Engineer: The target is a WapI family immunity protein from Paenibacillus: MKTIQIIKSDEGLITLTLYSEMSNTEKKNFYETIDAAGIEIKSGNYSVSGVLWISIEDIRLFYIELIEAHKRCKGLAKLNNYEGTLELNIEYKTRGYIEVKGTFRERHDKDNELTFNIKSDQTYLNELVKELNKIFD

The starting design is a 78-residue minibinder: GKAELKAKQKQFLKLFSKILYESPEELQFEARKFIPRQMVEKGLNYALAVIQAVRHFPAYRNAASPEMKQLMEEIEAA

The predicted pose of the binder on its target:
């Protein structure tokens, strides 16, 4: 079990919990294995604690964009799981500000959806970058 | 245009989600491995990759409604 804190501030929180035993004996892991992940989102008075299906490749693509955007303090990093149930964008704004915003729904065939927007600054992403470097560096 | 295509994709994925979750858990896991593989290996977006899964797995091919099959054709044609 591994927990990835996307952001944690007074403005909000987004956490992914990977329950996967993906590093086990399966001889090929060529697209990284897929498993249910826990997601927690708090944005203002709205919150969700749910499940999504996400691959390590989804997270790796996010990491690539995040590292470039963080280094430049400019641009956008997207975390979209392959099923399209989470859309998460980290936008680097002027003066070191960031916006973490998007939508989450557990199932496409259900009507409930949370839209979130968490405003912060780029220093609140330092821990995320550090943790993802440990995974993908 | 693009708004109409996006609406078709959304409706198709809604219909697929229903038959996916009605299927046995083992099949759900197999489909969840197959779909992202199609996206990466064939450069398909998610909707196109799901279309491949509906055609690949007999259970989903057989469960696909006429509406789903029509949407698959319209999405591929766009």
């Amino acid at each position: 079990m591994k927990t990835i804190q996307i952001i944690k501030s007074d403005e909000g929180l987004i956490t992914l919990t990977l329950y996967s035993e993906m590093s086990n004996t399966e001889k090929k892991n060529f697209y990284e294995t897929i498993d249910a992940a826990g997601i927690e989102i708090k944005s203002g008075n709205y919150s969700v604690s749910g499940v999504l299906w996400i691959s390590i490749e989804d997270i790796r693509l996010f990491y690539i964009e995040l590292i470039e955007a963080h280094k430049r303090c400019k641009g956008l990093a997207k975390l979209n799981n392959y099923e399209g149930t989470l859309e998460l964008n980290i936008e680097y704004k002027t003066r070191g500000y960031i916006e973490v915003k998007g939508t989450f729904r557990e199932r496409h065939d259900k009507d409930n959806e949370l839209t979130f927007n968490i405003k912060s600054d780029q220093t609140y992403l330092n821990e995320l970058v550090k943790e993802l470097n440990k995974i993908f560096d | 245009g693009k708004a109409e295509l996006k609406a078709k994709q959304k409706q198709f994925l809604k219909l697929f989600s229903k038959i996916l979750y009605e299927s046995p858990e083992e099949l759900q896991f197999e489909a969840r491995k197959f779909i992202p593989r199609q996206m990466v290996e064939k450069g398909l977006n998610y909707a196109l990759a799901v279309i491949q899964a509906v055609r690949h797995f007999p259970a989903y091919r057989n469960a696909a409604s006429p509406e789903m099959k029509q949407l698959m054709e319209e999405i591929e044609a766009a």

How does it sit on the target?

Analyst: All structures and effects on binding described here come from computation, not measurement. In binder helix 1, L13, K14, S17, K18 and Y21 lie along the target loop of R107, H108 and D109. In helix 2, F29 and R32 rest on target W53, R32 forms a salt bridge with target E83, and P36 and M39 meet target Y82. From helix 3, Y46 lies against target Y82 and E83.

Engineer: What does Y46H do?

Analyst: It is expected to make a far weaker binder. The tyrosine covers target Y82 and E83, whereas with histidine the binder has no reliable placement. The smaller, more polar ring may cover that patch poorly.

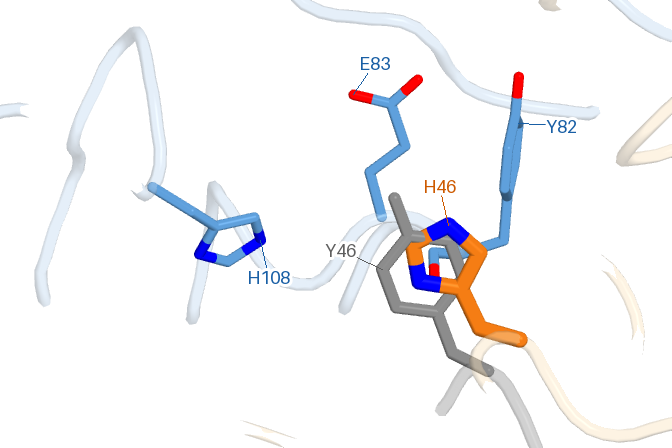
Y46H beside target Y82, E83 and H108, with the old side chain gray, the new one orange and target residues blue. The close-ups each come from a single predicted structure, whose polar contacts are dashed; the description keeps to bonds found in a majority of the models.

Engineer: And E41Q, in helix 2?

Analyst: Predicted binding is about the same, so the parent sequence stays. Glutamate touches and hydrogen-bonds to target Y31, while glutamine makes no lasting contact, suggesting that this interaction contributes little.

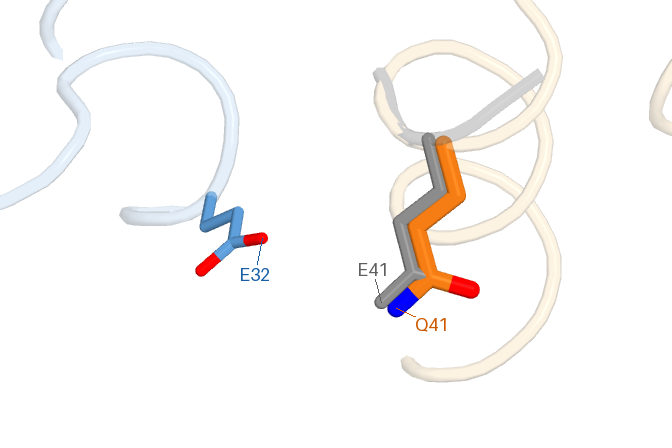
E41Q near target E32, with the old binder laid onto the new pose.

Engineer: What about Y46P?

Analyst: A much weaker binder is expected. Without the tyrosine on target Y82 and E83, no dependable bound arrangement emerges. Proline removes the aromatic ring and may also distort helix 3.

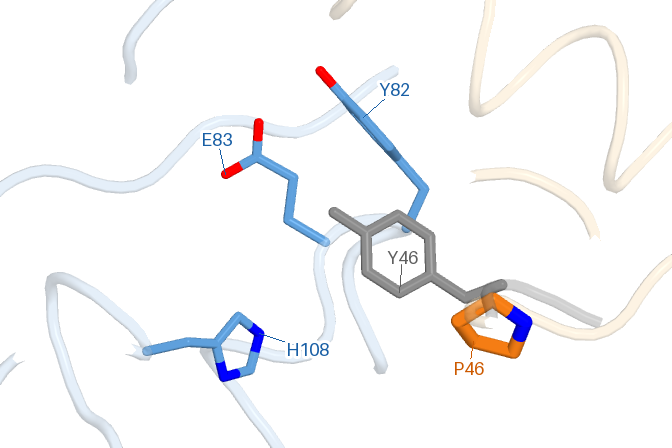
Y46P laid onto the earlier design's pose, with target Y82, E83 and H108.

Engineer: How does K8A+R37K+Y46F fare?

Analyst: This variant is expected to be a weaker binder. F46 still lies against target Y82 and E83, but binder position 37 loses target Y31, and binder K14 loses target H108. Position 8 has no stable contact either way. Phenylalanine seems to preserve the packing, and the decline cannot be assigned to its missing hydroxyl alone.

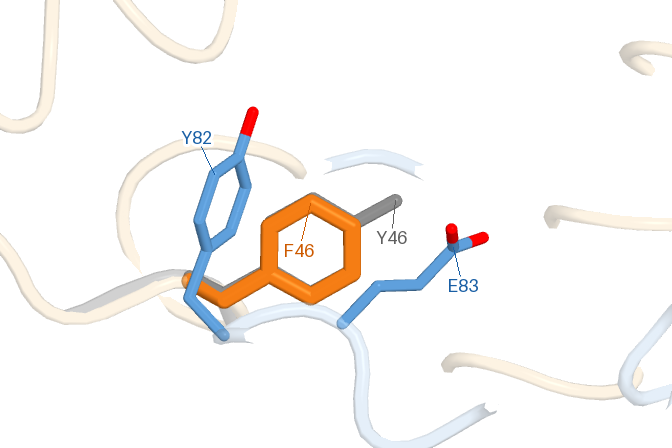
Y46F with target Y82 and E83, the old binder laid onto the new pose.

Engineer: And Y21F+K33S+Y46L?

Analyst: The prediction is a far weaker binder. In the parent sequence, Y21 meets target R107, Y46 meets target Y82 and E83, and K33 has no regular partner. The variant cannot be placed with confidence. Losing the ring at 46 is a plausible cause, though it is not isolated.

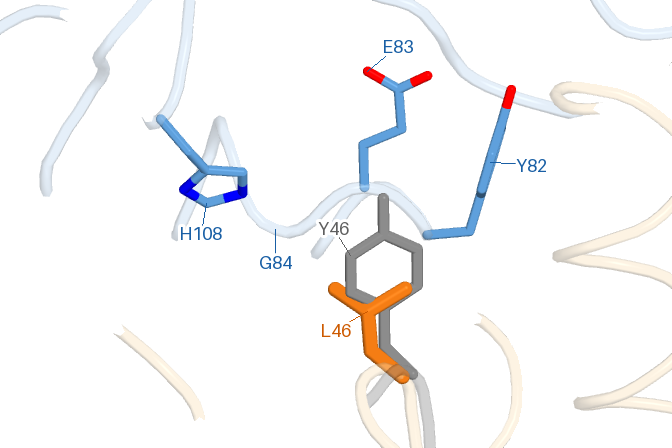
Y46L laid onto the earlier design's pose, with target Y82, E83, G84 and H108.

Engineer: What happens with P36K?

Analyst: It is expected to be a stronger binder, and becomes the parent sequence. Proline touches target I34 and Y82, while lysine keeps only Y82, so the contacts don't explain the gain. Removing a proline may steady helix 2, and a positive charge may suit the nearby target D35.

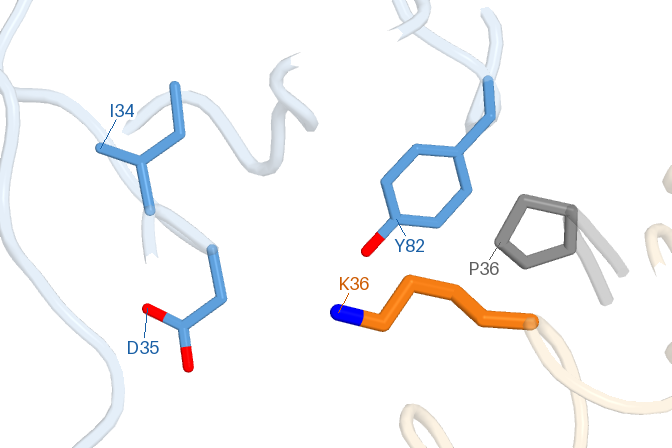
P36K with target I34, D35 and Y82.

Engineer: What does L13R+K33R+V40K do on that background?

Analyst: A stronger binder is expected, and all three edits carry forward. R33 forms a salt bridge with target D35 where lysine had no stable contact, perhaps because arginine reaches farther and offers more hydrogen-bond donors. R13 rests on target H108 as leucine did, and position 40 is now off the interface with either residue. Binder F29 also picks up target E21. The new bridge is an appealing explanation, but the edits share the credit.

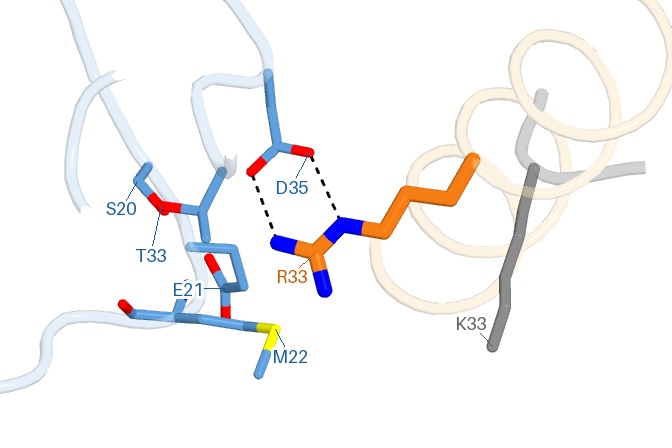
K33R with target S20, E21, M22, T33 and D35.

Engineer: How about F29K?

Analyst: That is expected to give a weaker binder. Phenylalanine spans target E21, D35 and W53, whereas lysine reaches only E21, forming a salt bridge. Binder K36 also loses a bridge to target D35 that it has in the parent sequence. A new charge pair apparently fails to repay those losses.

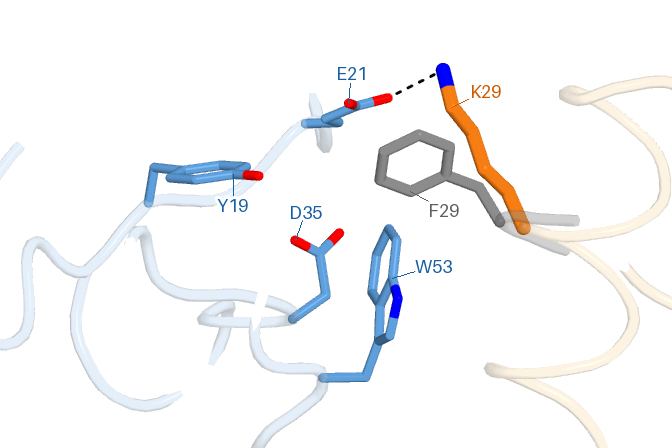
F29K with target Y19, E21, D35 and W53.

Engineer: And R13M+S17G+K36Q?

Analyst: It is expected to be a far weaker binder. M13 keeps target H108, but G17 only grazes target D109, giving up serine's hydrogen bond and its packing along that loop. Q36 retains target Y82 but loses the bridge to target D35 and a hydrogen bond to the backbone of target I34. Binder F29 also leaves D35. With both helices affected, a new bridge from binder K14 to target D111 seems too little compensation.

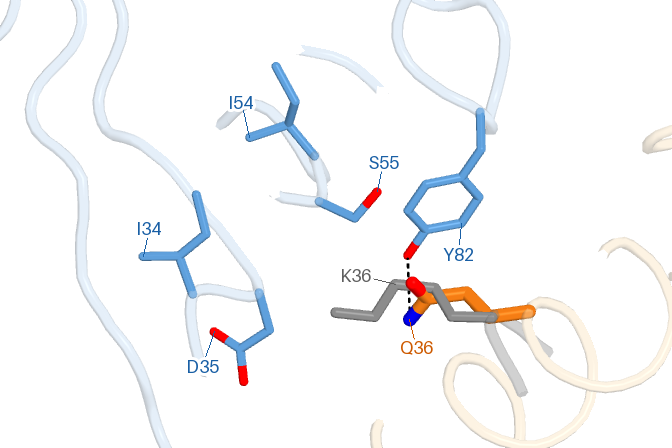
K36Q with target I34, D35, I54, S55 and Y82.

Engineer: What comes of A7E+R32Q+Y46L?

Analyst: A much weaker binder is predicted, with no trustworthy pose. A7 lies outside the interface, but R32 and Y46 both engage target E83 in the parent sequence. Removing the charge and the ring together may undermine that shared site.

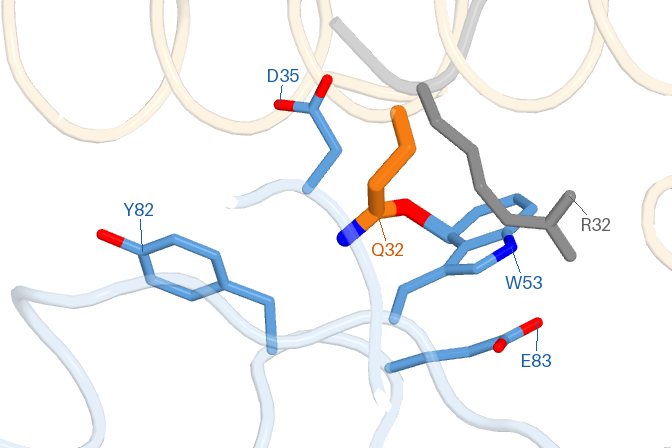
R32Q with target D35, W53, Y82 and E83.

Engineer: And Y21K+F29M+R32Q?

Analyst: This one is expected to be a weaker binder. K21 stays on target R107 but lacks the tyrosine's hydrogen bond to target W53. M29 keeps W53 while losing target E21 and D35. Q32 also keeps W53, trading its salt bridge for hydrogen bonds to target Y82 and E83. Binder S17 and K36 gain hydrogen bonds to the target backbone, but these apparently don't replace the lost packing and charge pairing.

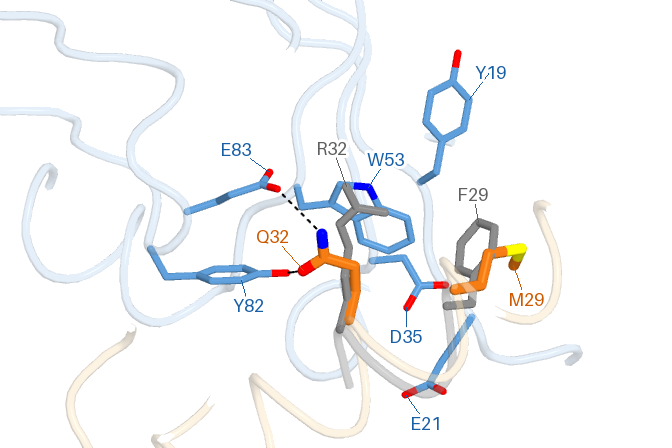
R32Q and F29M with target Y19, E21, D35, W53, Y82 and E83.

Engineer: What about K14S+S17H+F29L?

Analyst: It is expected to be a stronger binder, and is the new parent sequence. S14 gives up lysine's contact with target D109 but hydrogen-bonds to the backbone of target H108. H17 still lies on H108 and D109, exchanging serine's hydrogen bond to D109 for bonds to target E83 and the H108 backbone. Its ring thus links two target loops. L29 keeps target E21 and D35 but not W53, and binder K36 loses its bridge to D35. The new hydrogen bonds may outweigh those losses, though no edit is tested alone.

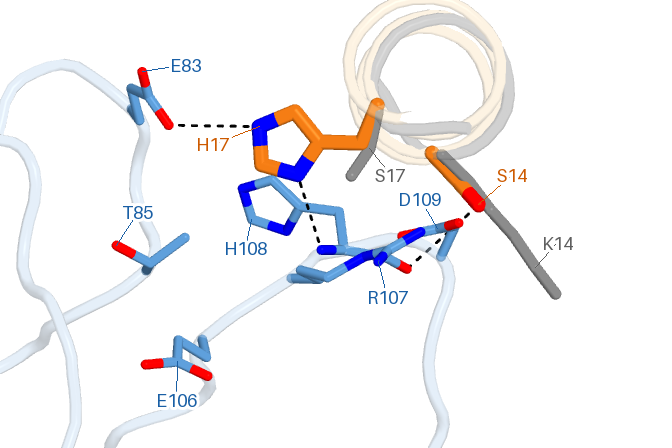
S17H and K14S with target E83, T85, E106, R107, H108 and D109.

Engineer: How does Y46M compare?

Analyst: A far weaker binder is expected. Methionine touches target Y82 and E83 as tyrosine does, and binder R32, I35 and K36 even gain interactions, so the contacts don't account for the result. A flexible chain may be a poor substitute for a broad, rigid ring.

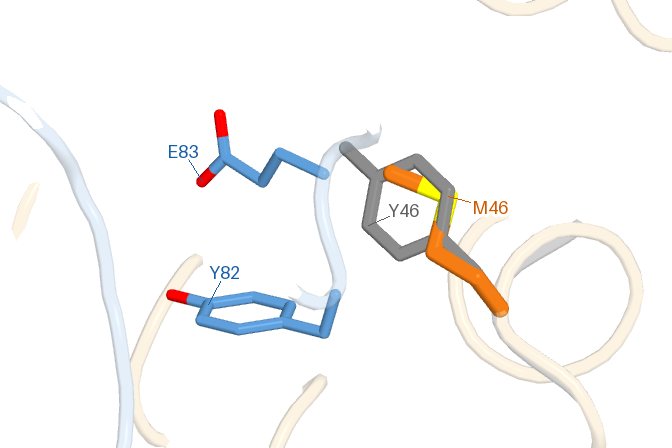
Y46M with target Y82 and E83.

Engineer: And R13I+S14G+Y21F?

Analyst: The variant is expected to be a much weaker binder. I13 and F21 keep target H108 and R107 respectively, but G14 loses the hydrogen bond to the H108 backbone and only brushes the loop. Binder H17 loses its bond to target E83. In helix 2, L29 swaps target D35 for W53, and R33 gains a bridge to target E21. Glycine may loosen helix 1, though the other edits could contribute.

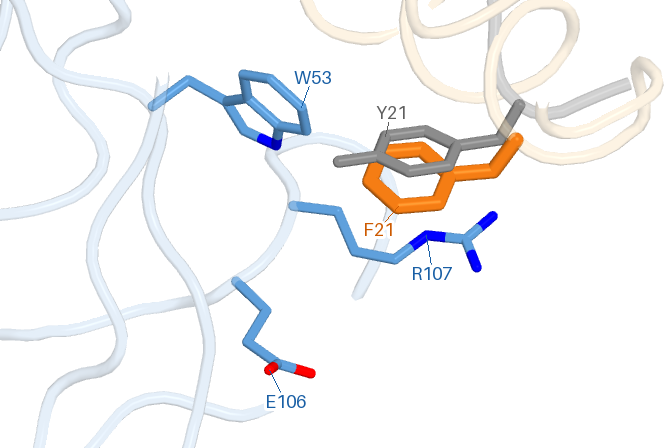
Y21F with target W53, E106 and R107.

Engineer: What does S14K+R32Q+Y46V give?

Analyst: It gives a far weaker predicted binder, with no settled position on the target. The edits remove the serine bonded to target H108, the arginine paired with target E83 and the ring on target Y82. Valine is also short and poorly suited to helices, but the effects cannot be separated.

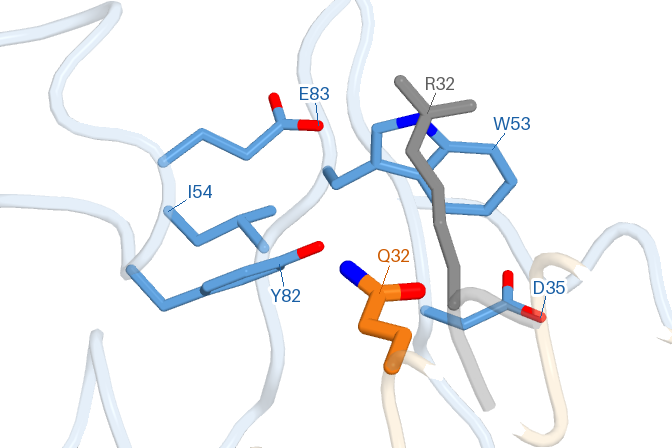
R32Q with target D35, W53, I54, Y82 and E83.

Engineer: And K18F+Y21Q+Y46H?

Analyst: A much weaker binder is expected, and its placement is uncertain. In the parent sequence, K18 and Y21 lean on target D109 and R107. Y46H alone has a similar effect on the starting design, so disturbing the contact with target Y82 and E83 may be explanation enough.

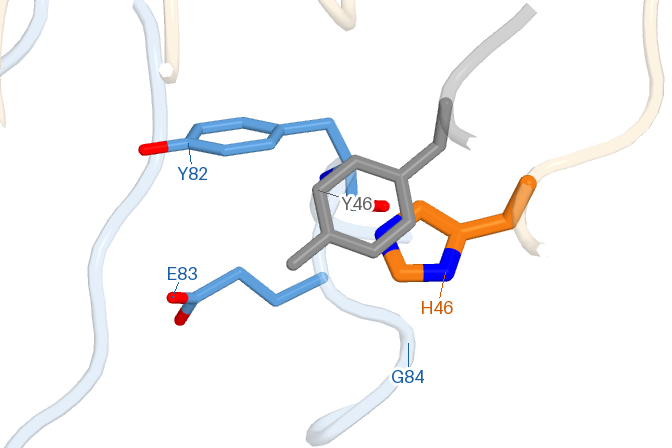
Y46H with target Y82, E83 and G84.

Engineer: How about R13K+Y21Q+I35F?

Analyst: That is expected to be a far weaker binder. K13 and Q21 still meet target H108 and R107, while F35 loses isoleucine's marginal touch on target Y82. Elsewhere, packing disappears between binder S14 and target H108, binder H17 and target D109, and binder L29 and target E21, although K36 regains its bridge to target D35. The edits may shift how the helices sit.

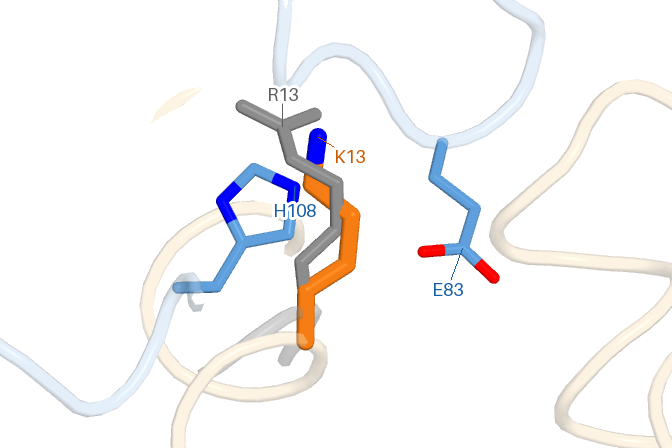
R13K with target E83 and H108.

Engineer: What about R32Q+R33Q+Y46E?

Analyst: The expectation is a much weaker binder, with no convincing bound arrangement. The glutamines remove the charges paired with target E83 and D35. Glutamate replaces the ring beside target E83 with a like charge, which probably adds repulsion.

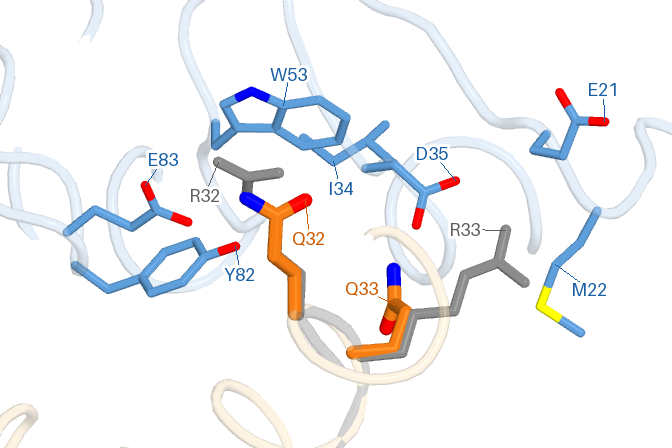
R33Q and R32Q laid onto the earlier design's pose, with target E21, M22, I34, D35, W53, Y82 and E83.

Engineer: And R33M alone?

Analyst: It is expected to be a weaker binder. Arginine lies against target M22 and pairs with target D35, whereas methionine scarcely reaches M22. Binder L29 also loses D35, and binder K36 loses its bond to the backbone of target I34. This suggests that arginine both supplies a useful charge and helps seat its neighbours.

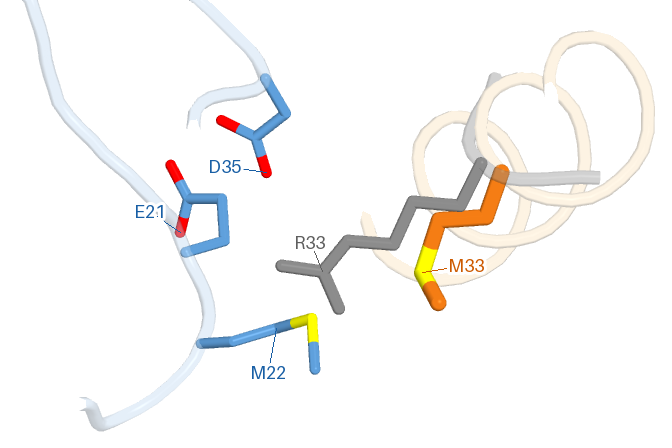
R33M with target E21, M22 and D35.

Engineer: Which design comes out best overall?

Analyst: The one carrying L13R+K14S+S17H+F29L+K33R+P36K+V40K. It is expected to be a far stronger binder than the starting design, and its interface is predicted with confidence.

Its sequence is: GKAELKAKQKQFRSLFHKILYESPEELQLEARRFIKRQMKEKGLNYALAVIQAVRHFPAYRNAASPEMKQLMEEIEAA

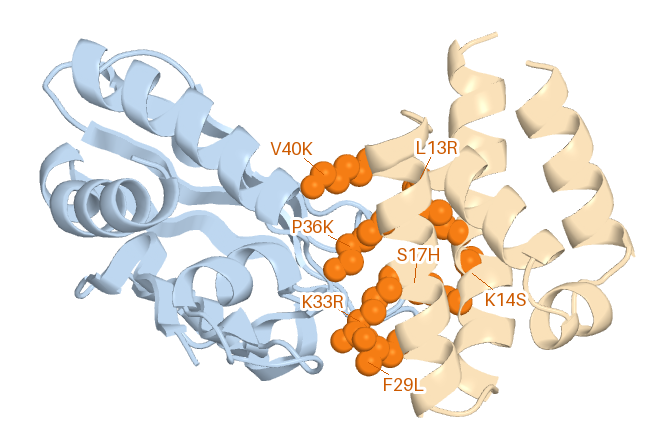
The whole final complex, with the target pale blue, the binder pale orange and side chains that differ from the start as orange spheres.

Engineer: What does this target want from a binder?

Analyst: The predictions favor tyrosine at binder position 46, against target Y82 and E83. Every variant replacing it does worse, with the smallest drop in the one carrying phenylalanine.

On helix 2 they favor long, positive side chains: R32 on target W53 and E83, R33 on target M22 and D35, and K36 by target I34, S55 and Y82. Position 29 appears to suit a hydrophobic residue such as leucine or phenylalanine. On helix 1, the favored combination has S14 and H17 hydrogen-bonding to the backbone of target H108, with H17 also reaching target E83, while R13, K18 and Y21 line the target loop from R107 to D109. Support for the helix 1 residues and R32 comes only from combined edits.

The predictions argue against lysine at 29, proline at 36 and removing the charge at 33. Less directly, they discourage glycine at 14 or 17 and glutamine at 32. An extra salt bridge is not favored when it comes at the cost of the surrounding packing and hydrogen bonds.